# A nanobody on the strands and helices of an ASCH domain

The surface this nanobody covers combines a stretch of beta strands with neighbouring helices and a loop. It offers tyrosines, leucines, a phenylalanine, exposed backbone and a few charges, and it belongs to an ASCH domain-containing protein from Bifidobacterium.

Target sequence: MKTVSLITAKIDSKIWPLIRDGKKHYEVRTRSFHSADFIHYVDSIHGYSLGTFALGASYHLQQDTLNCGDTPRDFAFSLSAITREEFDSIFPPDVTTFFVVRILQQVTELNDIFAEEAEQ

Starting nanobody: QVQLAETGGGLVQPGGARTLSCAASESIFRFPAMGWYRQAPGKPRELVAEILGNGSTSYGDSLKGRFTISRDNAANTVNLQMNNLAPEDTALYYCNALLSRDGTQYEYWGQGTQVTVSS

Modelled complex:
């Protein structure tokens, strides 16, 4: 039996359109995504379901991981697709390591995905 | 401008093996991350394998250790060795790369190469 891992994330109404419209391609946070297969977004104020997306590559950004010369913080910021002011308000200056994960395409309803896996 | 070119797709029998190659127009050491994704009809695109600038590799959970990503410095390619192929491995396989330049991140995708596993 194949197990499918999903994480749920609250998202601000200012940021959700960036995901919806394909302008923000990465999630950025300070904790691991635990190799999750999907992310499900809910409205941060009311908790309404907004959409589910497949996840791709996940990176633990620390000094030596990418070997590219950018600091982990600057690389995470460049992937985040939000303003520097917003990024700095979310992540205090002492945060220097990050987890990021590629947001792929939106998937059909969660029930369809789990129903498909149950039949296999 | 970076270009990625996949080769190695085609028809293969169940249980067979195949190596996909991704040739890059710049040295592969300049990319902090490169990898392979695949997409079958009616399914979401999914990670197959990735290799990072420090040489670390990781794989999608569904692959059961059958696939290996590696780099070939002499050929300037990133390769995906696929073993014990099954019909569920039928998909378009895409090479993907990240480049960070002047504080801006650029993502590149190849055009995709089809792997079809059928009896």
């Amino acid at each position: 039996m194949k197990t499918v891992s999903l994480i749920t994330a609250k998202i601000d109404s200012k940021i959700w359109p960036l995901i919806r419209d394909g302008k923000k391609h990465y999630e950025v946070r300070t904790r691991s995504f635990h190799s999750a297969d999907f992310i499900h977004y809910v409205d941060s104020i009311h908790g309404y379901s907004l959409g589910t997306f497949a996840l791709g590559a996940s990176y633990h950004l620390q000094q030596d991981t990418l070997n590219c010369g950018d600091t982990p913080r600057d690389f995470a910021f460049s992937l985040s697709a939000i303003t520097r002011e917003e990024f700095d308000s979310i992540f205090p200056p002492d945060v220097t390591t990050f987890f990021v994960v590629r947001i792929l395409q939106q998937v059909t309803e969660l029930n369809d995905i789990f129903a498909e896996e149950a039949e296999q | 401008q970076v270009q990625l070119a996949e080769t190695g797709g085609g028809l293969v029998q169940p249980g067979g093996a195949r190596t996909l190659s991704c040739a890059a127009s710049e040295s592969i050491f300049r990319f902090p991350a490169m990898g392979w994704y695949r997409q079958a009809p009616g399914k979401p695109r999914e990670l197959v394998a990735e290799i990072l600038g420090n040489g670390s590799t990781s794989y999608g959970d569904s692959l059961k250790g059958r696939f290996t990503i590696s780099r070939d410095n002499a050929a300037n390619t990133v390769n995906l060795q696929m073993n014990n192929l099954a019909p569920e491995d039928t998909a378009l396989y895409y090479c993907n790369a990240l480049l960070s330049r002047d504080g801006t991140q650029y993502e590149y995708w190849g055009q995709g190469t089809q792997v079809t596993v059928s009896s």

Every structure here is a prediction, and every verdict on binding is computed from those models rather than measured. Residues are numbered sequentially along each chain, without an antibody scheme. Each round alters the template, meaning the best design so far.

At the start, the binder's framework residues Y37 and L47 lie on the target's strand at G56 and A57. CDR2 sits against target Y59 and T65, CDR1 reaches L66, C68 and F75, and CDR3 spans from D70 to Y26 and R102.

## CDR2 and CDR3 beside the helices

Round 1 pairs N54→Y with G103→H, and predicted binding stays about level. In CDR2, N54 touches only target T65, whereas the tyrosine also reaches L61, D64, P72 and F75 and hydrogen-bonds to the D64 backbone. In CDR3, the histidine meets target T83. The pose shifts, however, and while some contacts form elsewhere, others vanish, including binder Y37 against target L104. Gains and losses may cancel.

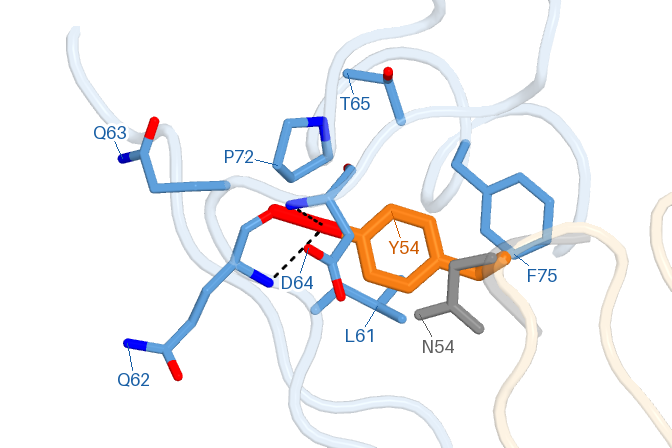
N54→Y near target D64, T65 and F75, with the old side chain gray, the new one orange and target residues blue. Dashes in these pictures mark polar contacts in a single prediction; the discussion ignores those that don't recur across predictions.

Round 2 tries L98→K and S100→D in CDR3, giving a far poorer predicted binder. In the template, L98 rests on target Y26 and Y59, while S100 touches F75 and hydrogen-bonds to D70. The variant has no reliable placement, so any explanation is an inference: a charge among aromatic rings could be costly, as could an acid beside D70.

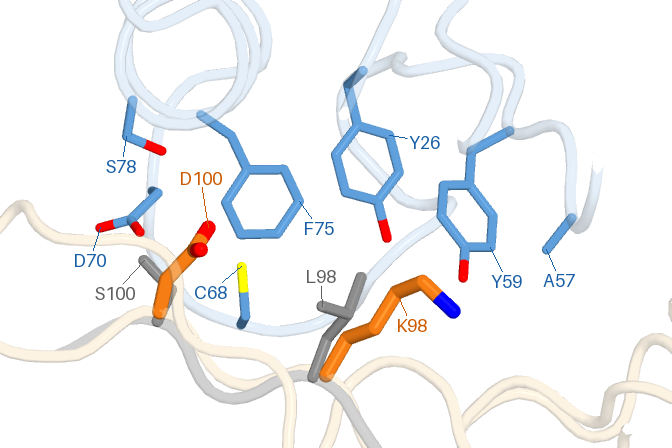
L98→K and S100→D laid onto the template's pose, with target Y26, Y59, D70 and F75.

In round 3, G103→S makes no real difference to the prediction. The glycine only grazes target S78, and the serine finds no lasting partner, so the template stays.

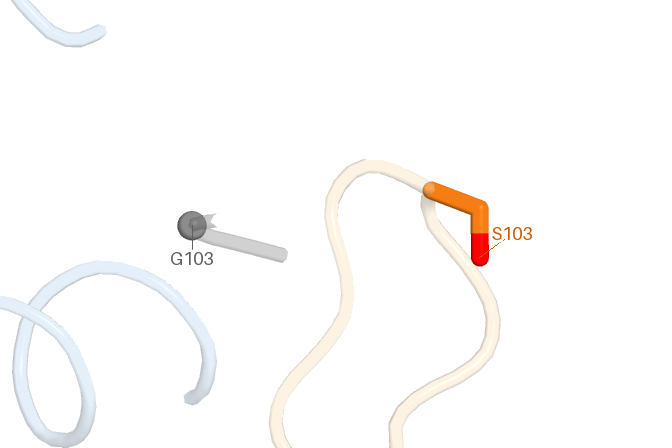
G103→S, with no target residue near enough to draw.

## Around the target's tyrosines

E50→A and E107→F, in round 4, make a much poorer predicted binder. CDR2's E50 normally lies against target A57 and Y59. CDR3's E107 hydrogen-bonds to target Y26 and forms a salt bridge with R102, neither of which phenylalanine can do. No dependable pose emerges, and either change could be responsible.

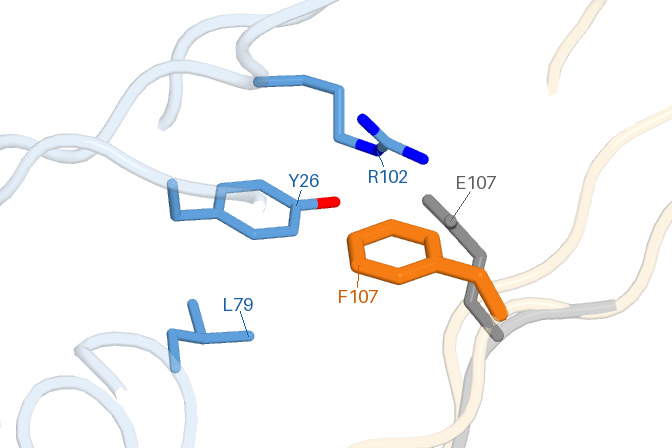
E107→F on the template's pose, beside target Y26, L79 and R102.

Round 5 introduces P32→F and L98→F, and predicted binding falls sharply. P32 in CDR1 nestles against target L66, C68 and F75, and L98 against the two tyrosines. Both sites are hydrophobic, but the rings may be too bulky for one or both. The modelled complex is too uncertain to say.

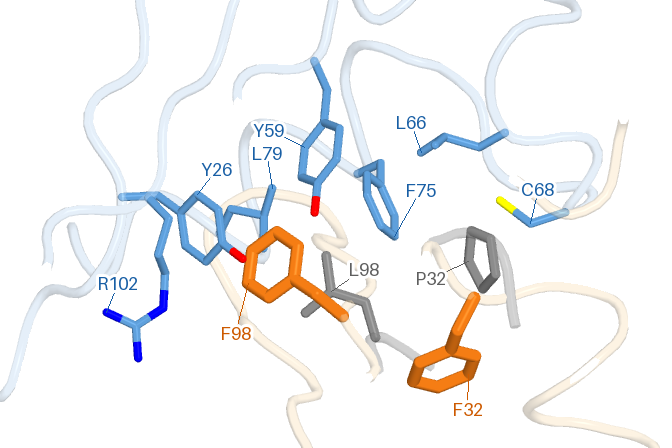
P32→F and L98→F on the template's pose, among target Y26, Y59, L66 and F75.

Round 6 makes the single change E107→I, and the result is a poorer predicted binder, with no trustworthy pose. Isoleucine can neither hydrogen-bond to target Y26 nor pair with R102, which suggests that the glutamate's polar chemistry matters here.

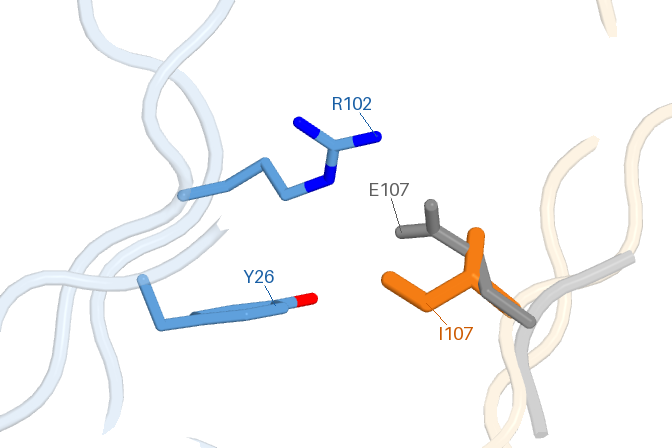
E107→I on the template's pose, with target Y26 and R102.

L52→T, in round 7, also yields a poorer predicted binder. This CDR2 leucine leans on target Y59. The variant cannot be placed with confidence, but a shorter, more polar threonine probably covers the ring less well.

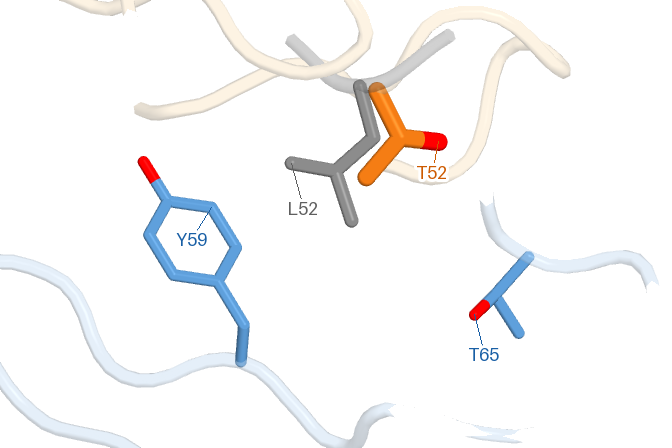
L52→T beside target Y59 and T65.

With E50→L and L98→K, round 8 is predicted to bind less well than the template. Both original residues touch target Y59, and the variant has no settled pose. Lysine at 98 is again a suspect, though it is never tested alone.

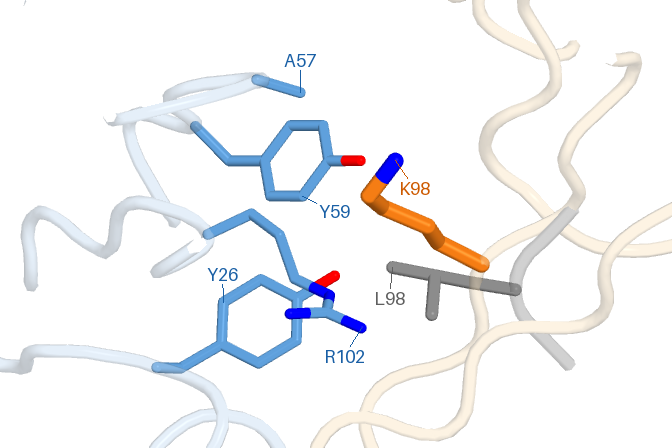
L98→K on the template's pose, near target Y26, Y59 and R102.

## CDR3 on the helix, CDR2 on the strand

Round 9 combines S100→N and Q105→G to give a far poorer predicted binder. The template's S100 contacts target D70 and F75, and its Q105 lies on the helix at S78 and L79. Asparagine may fit badly in the serine's space, or glycine may give up useful packing. No reliable structure distinguishes these ideas.

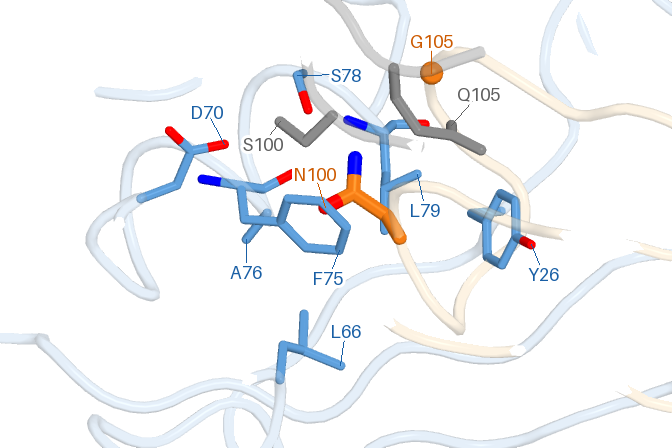
S100→N and Q105→G on the template's pose, with target D70, F75, S78 and L79.

Round 10 brings L52→W and L98→Q, and the predicted binding is much poorer. Both leucines help cover target Y59. Making one bulky and the other polar plausibly spoils that cover, although the new contacts cannot be determined.

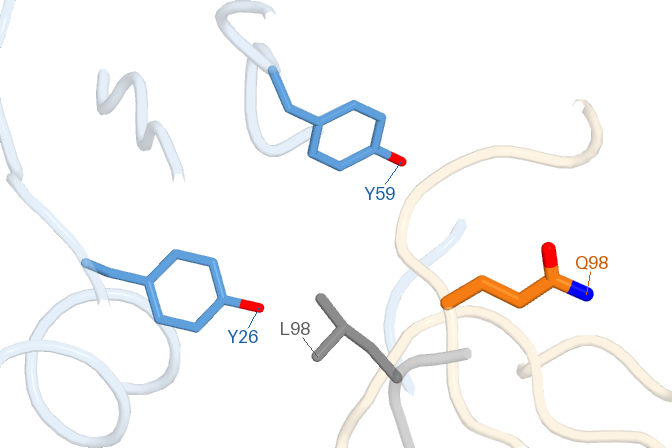
L98→Q next to target Y26 and Y59.

In round 11, S58→Q with Q105→G produces a far better predicted binder. Binder S58 in CDR2 has no steady contact, but the longer glutamine reaches target A57 and S58 and hydrogen-bonds to the latter's backbone. G105 trades side-chain packing for a backbone-to-backbone hydrogen bond with target S78. Elsewhere, binder E50 gains a hydrogen bond to target Y59, and binder D61 a salt bridge with K2.

Neither change is isolated, so they share the credit, and both enter the template. Since glycine at 105 is acceptable here, S100→N becomes the likelier culprit in round 9.

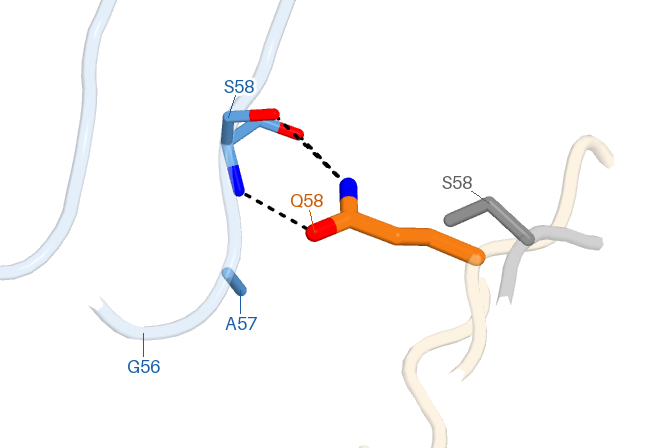
S58→Q in the binder, alongside target G56, A57 and S58.

## CDR1 and the tip of CDR3

Round 12 tests F31→L in CDR1, which gives a far poorer predicted binder than the new template. F31 has no stable contact with the target, and the variant has no convincing pose. The contacts do not explain this result.

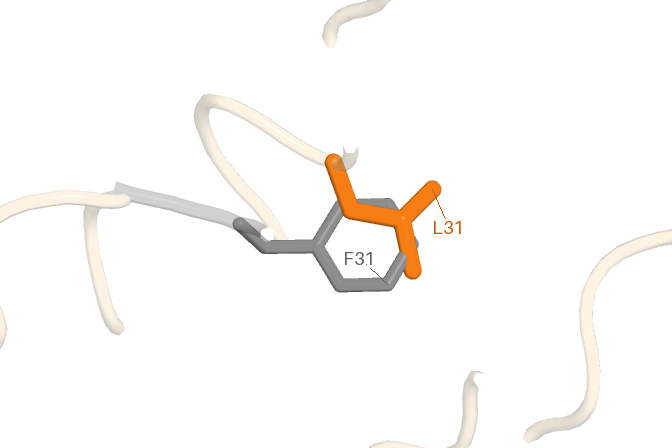
F31→L, with no target residue within drawing distance.

G103→D, in round 13, leaves an equally good predicted binder, or nearly so. The glycine brushes target F77 and S78, while the aspartate holds on to nothing, and the salt bridge from binder D61 to target K2 disappears. That bridge thus seems dispensable. The change is not kept.

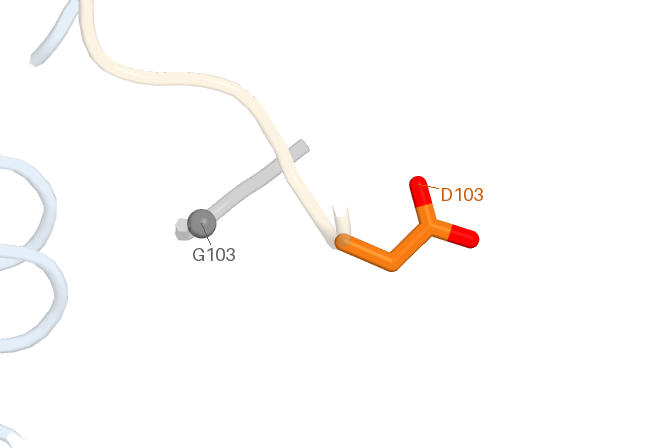
G103→D, with no target residue close enough to show.

Round 14 makes P32→I, and the design is a better predicted binder. Proline touches target L66, C68 and F75, whereas isoleucine in this model touches only F75. The gains appear in CDR3: the G103 backbone hydrogen-bonds to target D70, T104 meets S78, and the G105 backbone gains a hydrogen bond to S78. Meanwhile binder N54 lets go of target T65, and Q58 loses some packing. Replacing the rigid proline may let the loops settle differently against the helix. I32 joins the template.

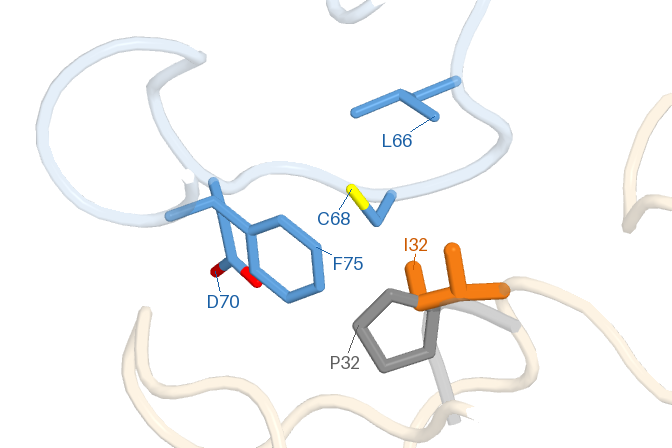
P32→I near target L66, C68, D70 and F75.

## The acidic residues facing the strands

F31→L and E50→D together, in round 15, make a better predicted binder. L31 has no steady contact, where F31 just skims target N67. The shorter D50 gives up packing on target A57 and Y59 but keeps the hydrogen bond to Y59. Framework P44 now meets target A54, and binder D61 leaves K2.

Aspartate may let the framework seat more comfortably. Still, it is never tested alone, and the leucine that hurts in round 12 could behave differently next to I32. Both changes carry forward.

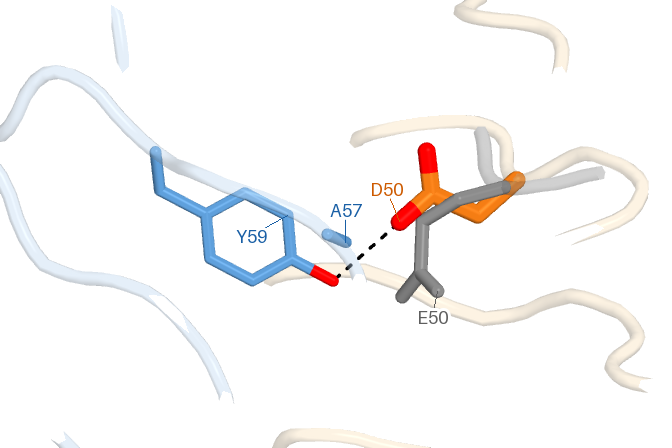
E50→D beside target A57 and Y59.

Round 16 tries E107→W, and predicted binding becomes far poorer. The glutamate's hydrogen bond to target Y26 and salt bridge with R102 are still present in the template. Tryptophan removes the charge and adds bulk, and no credible pose remains. As with isoleucine and phenylalanine, a hydrophobic group seems no substitute for the carboxylate.

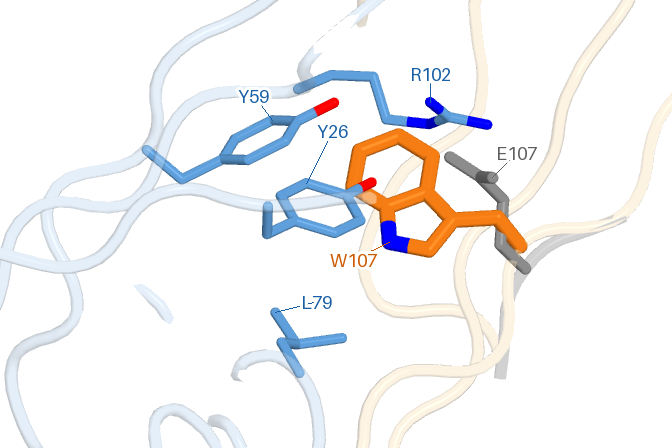
E107→W on the template's pose, among target Y26, Y59, L79 and R102.

## The whole interface

The best design comes from round 15 and carries F31→L, P32→I, E50→D, S58→Q and Q105→G. It is a far better predicted binder than the start, and its interface is modelled with confidence.

Final nanobody: QVQLAETGGGLVQPGGARTLSCAASESIFRLIAMGWYRQAPGKPRELVADILGNGSTQYGDSLKGRFTISRDNAANTVNLQMNNLAPEDTALYYCNALLSRDGTGYEYWGQGTQVTVSS

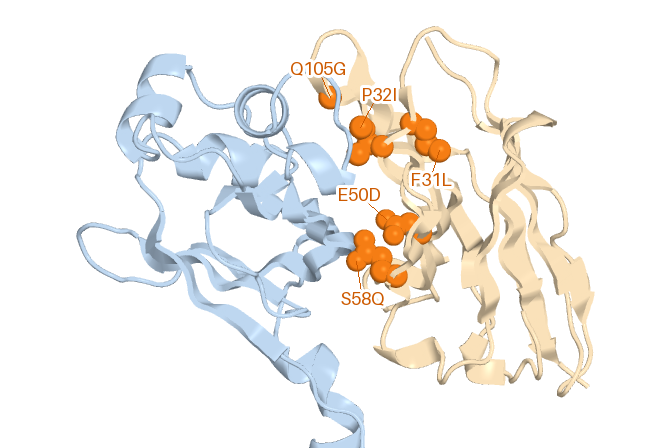
The final complex, with the target pale blue, the binder pale orange and side chains that differ from the start as orange spheres.

The predictions favor medium-sized aliphatic side chains over the target's hydrophobic patch. In the final model, binder L52 covers target Y59 and L66, L98 covers Y59, F75 and L79, and I32 covers L66, C68 and F75. Every design with a polar, charged or aromatic replacement at 52 or 98 fares worse, although only L52→T is tested alone.

Around that patch, they favor specific polar partners: glutamate at binder position 107 for target Y26 and R102, and an acid at 50 to hydrogen-bond with Y59. Backbone hydrogen bonds feature too, with binder Y37 and Q58 reaching the strand at A57 and S58, a small S100 reaching C68, and the backbone of G105 meeting S78.

The clearest thing to avoid is a hydrophobic residue at 107. Position 103 tolerates several side chains without benefit, and the extra contacts of tyrosine at 54 come with no predicted gain. Position 31 calls for caution, because it can sway the prediction while hardly meeting the target at all.